The target is Elongation factor G-binding protein C-terminal treble-clef zinc-finger domain-containing protein, from Micrococcales.

Target sequence (possibly one domain of the protein): MHPLTSDDIRASFINASKREAALAASAARLDGVAWERLDIFGWTDPKNPLVTSVVIPVDDVPVGILLRTSTTKPKKTMCALCEDIIAVDNVRLFAARLAGAPGRQGNTVGTLLHTDLSCSAHVRRAPNTMEGKADPEGFIARRIGVLHSNAERFARRVMGE

Starting minibinder: RDERFLRRLLSDRRFRERFFRRDPLEFFDILEKFIESTPKSSPEGKLARRIFDSEWSLVQGSPFFEFDAGSGRFTPFHFQ

Structure prediction before any mutation:
């Protein structure tokens, strides 16, 4: 994804107040980020570990989403964005208010995500099956495509699309 | 959150389903904390685990979900 500044992140939020967006952007660690290897960019608020943010490119436009989770322990289940069947640990239920009036009325969209939002690394893992090893670049490209499609679908639902 | 709330959550399926639809994050959090606070042999703890596992399997089967606060409508755990 394209590199983001703190101002880009702050302006990108679709389901957060100005204060929430400013706090989320200030919590992002931008030093040393390998943007070319990311399909999504996520971080947890160090002062409030139940609050997580993710920035998803939609048609090359960064879309920031404020997420909440609970103290429920991470579960062994599949992440809905990357659909990785190997990295099934450290997955939690997250929820986002919808953007605009529906979100102010209490409407939400939720999903199962890796707590650390490590999806971009999981889809780039070298295949370990005979079918994947026959075409490892094609296998990884399809996995990245799945992540992009699911991430965009999630972001568009938060937008109300 | 008090003892009366938890007792109703365990015994009243209609109340439980309405609460789950409103706040699934808190629903699972309350049940997990209760399960962890009870002896393994506790009938209430065993019931709470069965309820937790039942609703969690719905979340796993439909990894996106959507809640409409106006209608109280809950799309099964594959939300868009």
């Amino acid at each position: 994804m394209h590199p983001l500044t703190s101002d880009d992140i702050r302006a990108s939020f679709i389901n957060a107040s100005k204060r929430e967006a400013a706090l989320a952007a200030s919590a992002a660690r931008l030093d040393g980020v390998a943007w070319e290897r990311l399909d999504i960019f996520g971080w947890t608020d160090p002062k409030n570990p139940l609050v997580t943010s993710v920035v998803i490119p939609v048609d090359d436009v960064p879309v920031g989403i404020l997420l909440r989770t609970s103290t429920t322990k991470p579960k062994k289940t599949m992440c809905a964005l990357c659909e990785d069947i190997i990295a099934v640990d450290n997955v939690r239920l997250f929820a986002a208010r919808l953007a605009g009036a529906p979100g102010r009325q209490g409407n939400t969209v939720g999903t199962l995500l890796h707590t650390d939002l490590s999806c971009s690394a999981h889809v780039r893992r070298a295949p370990n099956t005979m079918e994947g090893k026959a075409d490892p670049e094609g296998f990884i490209a399809r996995r990245i495509g799945v992540l992009h499609s699911n991430a965009e679908r999630f972001a568009r639902r938060v937008m109300g699309e | 959150r008090d003892e009366r709330f938890l007792r109703r959550l365990l015994s009243d399926r209609r109340f439980r389903e309405r609460f789950f639809r409103r706040d699934p994050l808190e629903f699972f959090d309350i049940l997990e904390k209760f399960i962890e606070s009870t002896p393994k042999s506790s009938p209430e703890g065993k019931l709470a685990r069965r309820i937790f596992d039942s609703e969690w399997s719905l979340v796993q089967g439909s990894p996106f979900f959507e809640f409409d606060a106006g209608s109280g409508r809950f799309t099964p755990f594959h939300f868009q």

All structures and outcomes below were computed, and none was confirmed by experiment.

## Step 1: F52L

F52L shrank Phe52, which lay in the binder's fourth helix against the target's Thr72 and Lys75. After this mutation, the binder was predicted to hold on more loosely than the starting design, which remained the running best. Leu52 made no steady contact, and the binder's Glu32 lost its hydrogen bond to the backbone of target Lys73. Leucine probably lacked the ring's reach.

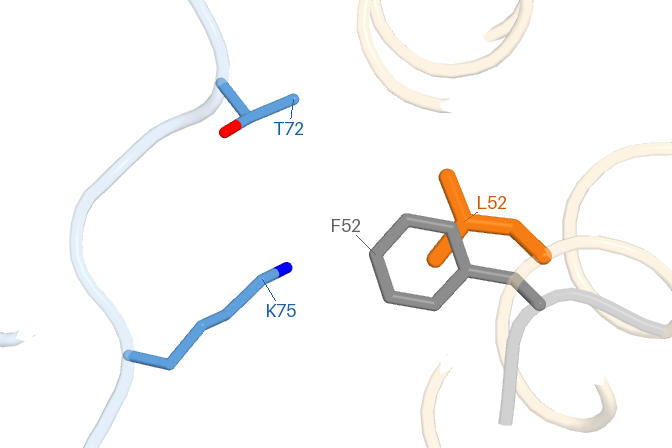
F52L beside target Thr72 and Lys75, with the old side chain gray, the new one orange and target residues blue. Throughout, dashed lines are the polar contacts of just the one model drawn; the discussion ignores those that don't recur across predictions.

## Step 2: E36A+V59A

E36A+V59A trimmed the binder's Glu36, which formed a salt bridge with target Lys73, and Val59, which rested on target Leu112. What came back was a steep decline in predicted binding. The variant could not be placed reliably on the target. Losing the charge pair, the hydrophobic contact or both could have been responsible.

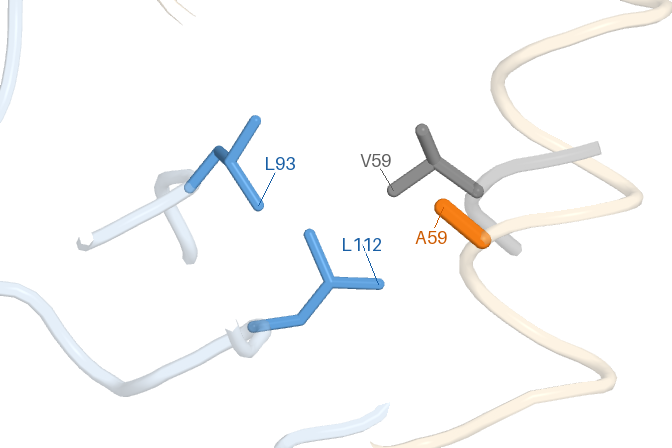
V59A with target Leu93 and Leu112.

## Step 3: F52E+W56R

F52E+W56R put charges in place of two binder aromatics: Phe52, against target Thr72 and Lys75, and Trp56, against target Lys75, Leu93 and Leu112. The modelled complex bound far less tightly than the running best. No dependable arrangement emerged, plausibly because charged groups are costly to bury against leucines, though the two effects could not be separated.

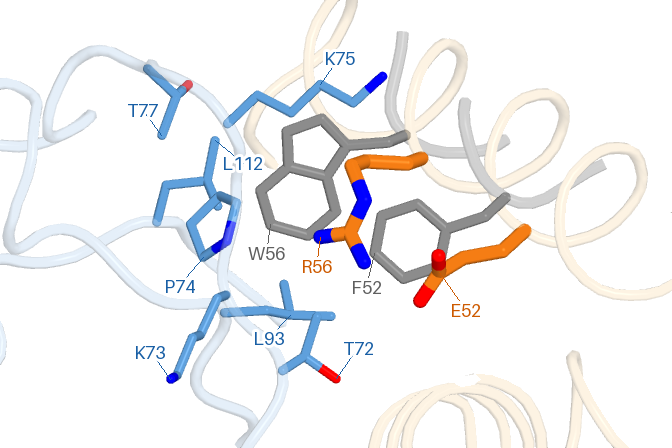
F52E+W56R near target Thr72, Lys75, Leu93 and Leu112.

## Step 4: Q60E

Q60E turned an amide into an acid at Gln60, a fourth-helix residue that touched and hydrogen-bonded to target Thr77. Predicted binding was better than that of the running best, and the mutation was carried forward. Glu60 kept both interactions, while the binder's Phe64 picked up target Arg153. With the local contacts unchanged, the reason for the gain was unclear.

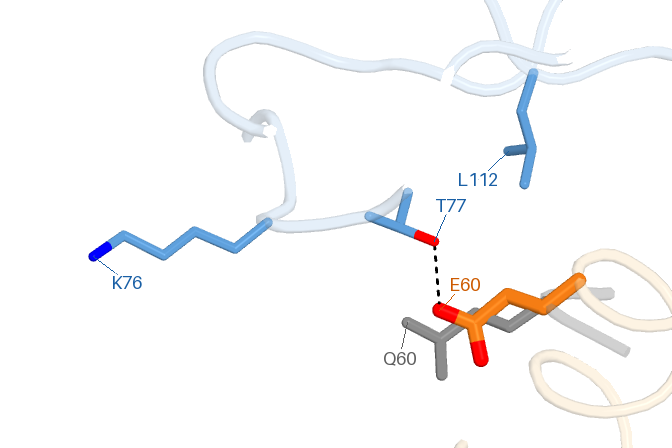
Q60E with target Lys76, Thr77 and Leu112.

## Step 5: F28L

F28L removed the ring of Phe28, in the binder's third helix, which leaned on target Leu93. It yielded a much looser binder in the prediction. There was no trustworthy placement to inspect, but leucine is also hydrophobic, so the ring's size and shape probably mattered.

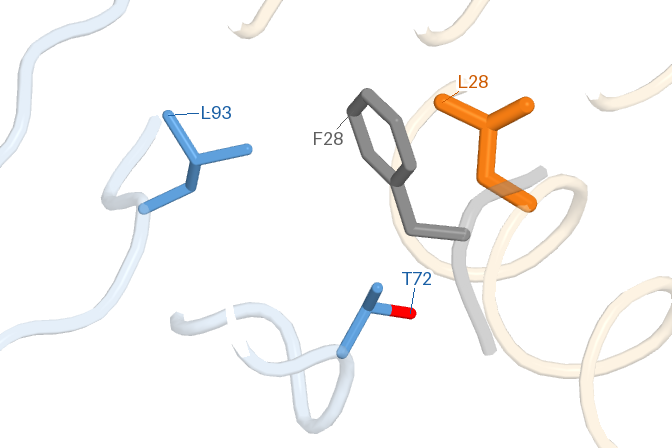
F28L beside target Thr72 and Leu93.

## Step 6: P24E

P24E replaced the proline that began the binder's third helix and only grazed target Leu93. The predicted call was sharply reduced binding. Glu24 made fuller contact with that leucine, but may have paid for bringing a charge to a nonpolar surface. Losing proline's rigidity could also have hurt.

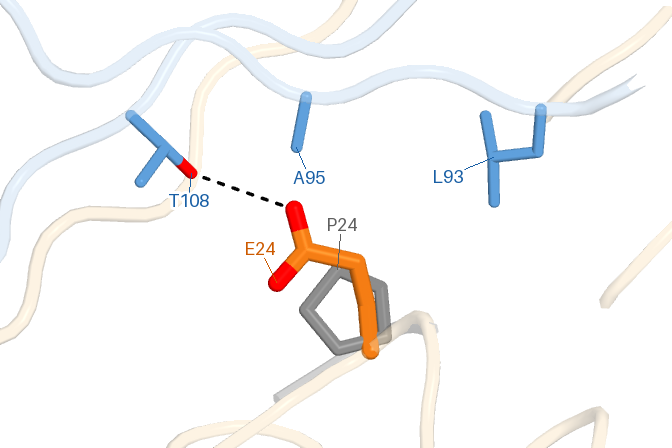
P24E near target Leu93, Ala95 and Thr108.

## Step 7: E32D+V59Y

E32D+V59Y shortened the binder's Glu32 and enlarged its Val59. The glutamate had touched target Thr72 and Lys73, hydrogen-bonded to the latter's backbone and paired with target Lys75, while the valine had met target Leu112. Afterward, the binder was predicted to hold on far more loosely than the running best.

Asp32 kept the hydrogen bond but lost the salt bridge, and Tyr59 spread across target Leu93, Gly110 and Leu112. The acid may have been too short, or the tyrosine too bulky.

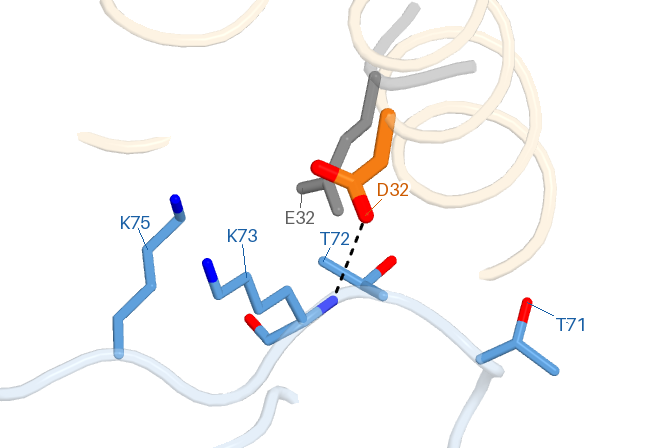
E32D with target Thr72, Lys73 and Lys75.

## Step 8: F65Y+F67Y

F65Y+F67Y added hydroxyls to two rings in the binder's first strand. Phe65 had touched target Leu93 and paired backbone to backbone with target Gly110, and Phe67 had paired likewise with target Thr108. Introducing them brought a large improvement in predicted binding, and both joined the running best.

The tyrosines kept the same contacts. Elsewhere, the binder's Pro63 and Phe64 gained target Ala80, its Phe79 gained target Phe154, and Phe64 left target Arg153. The strand may have settled differently, but neither tyrosine could be credited alone.

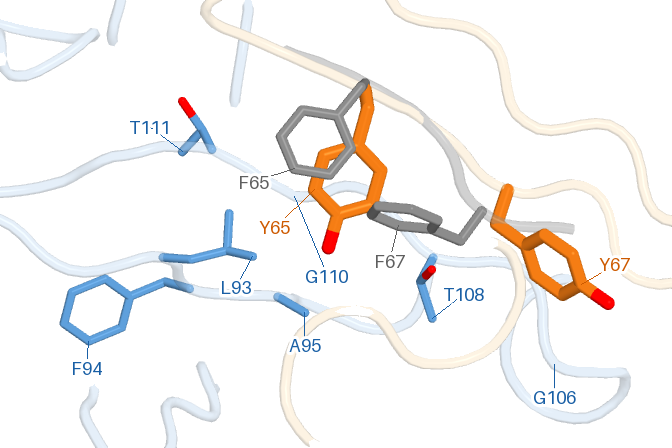
F65Y+F67Y alongside target Leu93, Thr108 and Gly110.

## Step 9: F64W

F64W enlarged Phe64, a binder loop residue nestled among target Ala80, Leu81, Thr111 and Phe154. The modelled complex bound about as tightly as the running best, so phenylalanine stayed. Of those partners Trp64 retained only Phe154, which the binder's Phe79 lost. A new contact between binder Glu66 and target Val109 may have partly compensated.

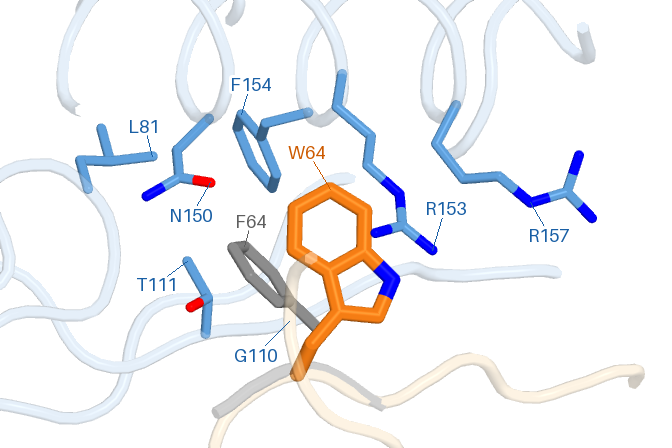
F64W near target Leu81, Thr111 and Phe154.

## Step 10: Q80R

Q80R changed the binder's C-terminal Gln80, which just brushed target Arg153. Computed binding was on par with that of the running best, and the mutation was dropped. Arg80 made a backbone hydrogen bond to that target arginine, perhaps worth little at a mobile chain end.

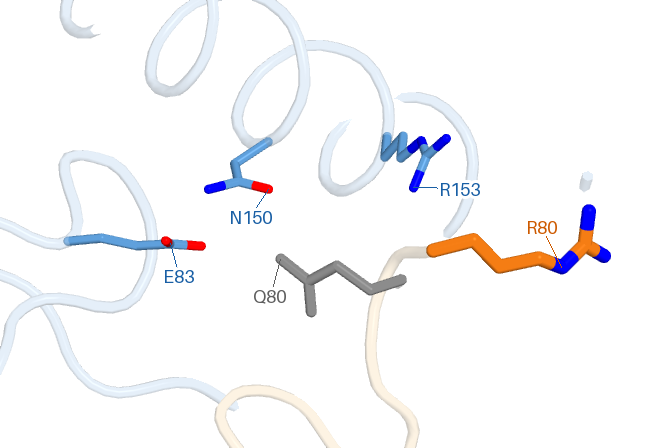
Q80R with target Glu83, Asn150 and Arg153.

## Step 11: E60Q

E60Q restored the original amide at binder position 60, where glutamate touched and hydrogen-bonded to target Thr77. It yielded a binder predicted to be equivalent to the running best, so Glu60 stayed. Glutamine made the same contacts. The charge's earlier advantage did not show with the tyrosines present, suggesting that either hydrogen-bonding side chain could serve.

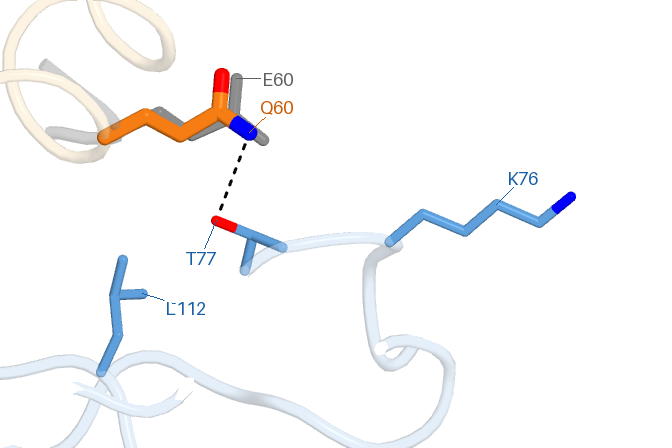
E60Q with target Lys76, Thr77 and Leu112.

## Step 12: D23E

D23E lengthened Asp23, a binder loop residue in glancing contact with target Arg68. The prediction showed essentially no effect on binding, and aspartate was retained. Glu23 found no steady partner, so there was probably little here to lose.

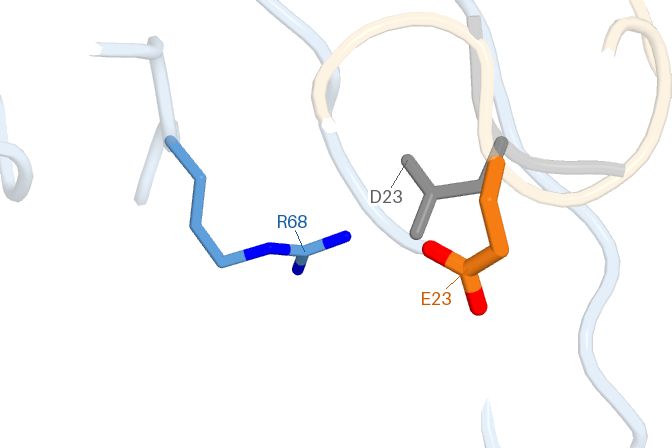
D23E near target Arg68.

## Step 13: F28L+E32K

F28L+E32K shrank the binder's Phe28, against target Leu93, and reversed the charge of its Glu32, which engaged target Thr72, Lys73 and Lys75. With both mutations, the binder's predicted hold was far looser than that of the running best. No reliable complex emerged. Lys32 may have repelled the target's lysines, but F28L had already done comparable damage alone.

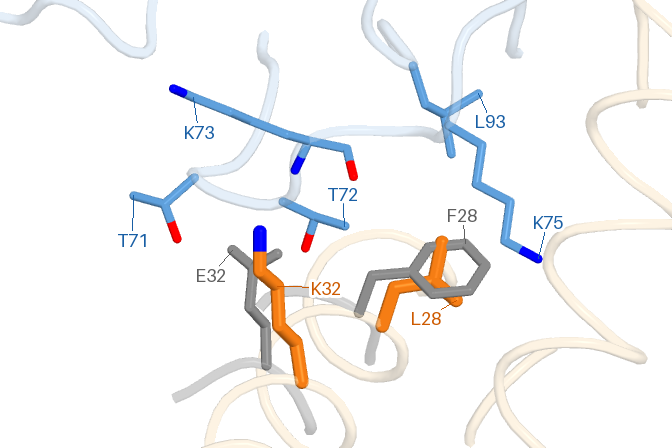
F28L+E32K with target Thr72, Lys73, Lys75 and Leu93.

## Step 14: W56E

W56E put an acid in place of the binder's Trp56, which spanned target Lys75, Leu93 and Leu112. The result was a decline in predicted binding. Glu56 formed a salt bridge with the lysine but left both leucines, and the binder's Glu60 lost its hydrogen bond to target Thr77. A charge pair apparently could not replace broad hydrophobic coverage.

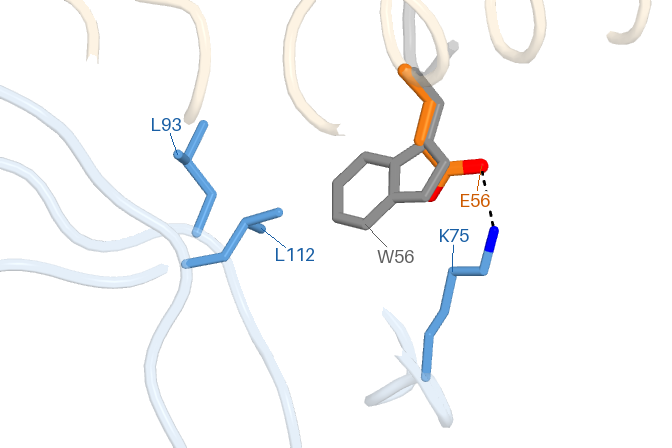
W56E beside target Lys75, Leu93 and Leu112.

## Step 15: P63R

P63R replaced Pro63, a binder loop residue that touched target Ala80 and made a backbone hydrogen bond to target Thr111. The modelled complex bound more tightly than the running best and took its place. Arg63 kept the hydrogen bond and lay against target Met78 instead of Ala80. The long aliphatic part of arginine may have suited the methionine.

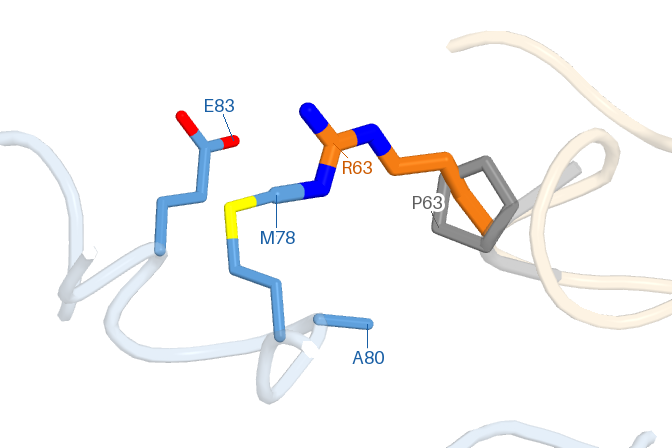
P63R with target Met78, Ala80 and Glu83.

## Step 16: E3R+S62I

E3R+S62I altered Glu3 in the binder's first helix and Ser62 in its fourth, neither in steady contact with the target. Predicted binding matched that of the running best, and neither mutation was kept. The new side chains also found no lasting partner, which likely explained the tie, although binder Tyr65 gained target Val109.

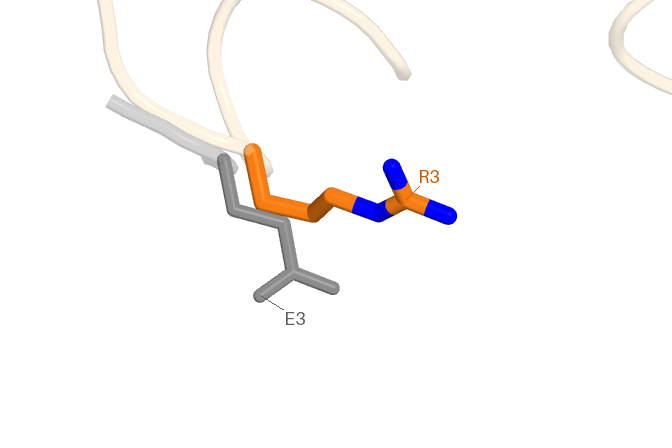
E3R, with no target residue close enough to draw.

## Step 17: F28M+D68Y

F28M+D68Y changed the binder's Phe28, against target Leu93, and its strand residue Asp68, which skimmed target Asn107. Together they yielded a much looser binder in the prediction. Tyr68 settled against the asparagine, but Met28 merely grazed target Thr72, and both it and binder Trp56 were off target Leu93. Losing the ring was the likelier cause, given F28L, though D68Y was never tested alone.

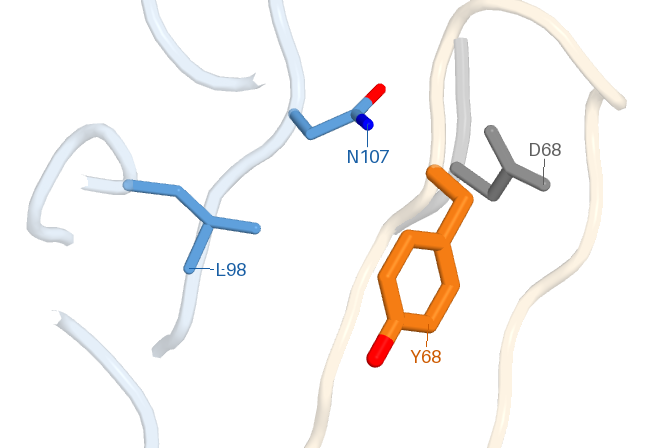
D68Y near target Leu98 and Asn107.

## Step 18: F64W

F64W was tried again, now beside binder Arg63, with Phe64 still touching target Ala80, Leu81, Thr111 and Phe154. The predicted call was no real change in binding, and phenylalanine stayed. This time Trp64 met target Val109, Thr111, Arg153 and Phe154, while binder Phe77 lost target Arg157. The site seemed to accommodate either ring.

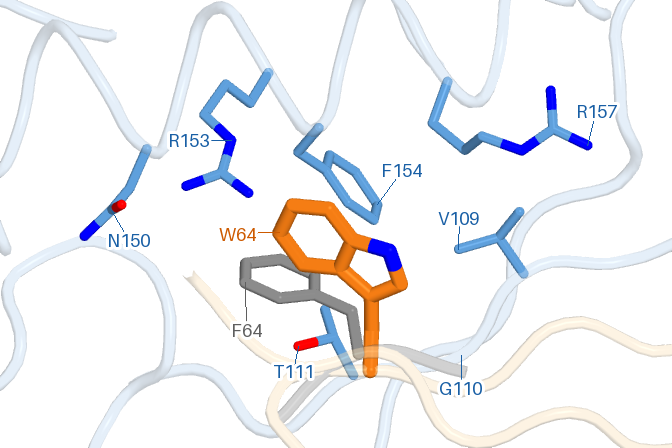
F64W among target Val109, Thr111, Arg153 and Phe154.

## The design and its target

The best design overall carried Q60E+P63R+F65Y+F67Y. It was predicted to bind far better than the start, with a confidently modelled interface.

Final sequence: RDERFLRRLLSDRRFRERFFRRDPLEFFDILEKFIESTPKSSPEGKLARRIFDSEWSLVEGSRFYEYDAGSGRFTPFHFQ

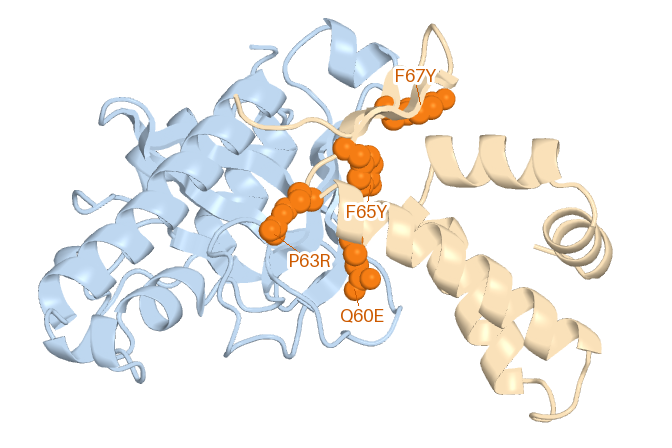
The whole final complex, with the target pale blue, the binder pale orange and side chains that differ from the start as orange spheres.

The predictions favor large aromatics on the binder's helices: Phe28 on target Leu93, Phe52 on target Thr72 and Lys75, and Trp56 across target Lys75, Leu93 and Leu112. They also support keeping the binder's Glu32 and Glu36 by target Lys73 and its Val59 on target Leu112, although those three were changed only in double mutants.

Along the target's strand at Thr108 and Gly110, they favor backbone pairing, with tyrosines together at binder positions 65 and 67. Nearby, they favor a hydrogen-bonding glutamate or glutamine at binder position 60, arginine over proline at 63, and an aromatic at 64 facing target Phe154.

The changes to avoid, by these predictions, are trading the helical aromatics for aliphatic or charged side chains and putting an acid in place of the binder's Pro24, beside target Leu93.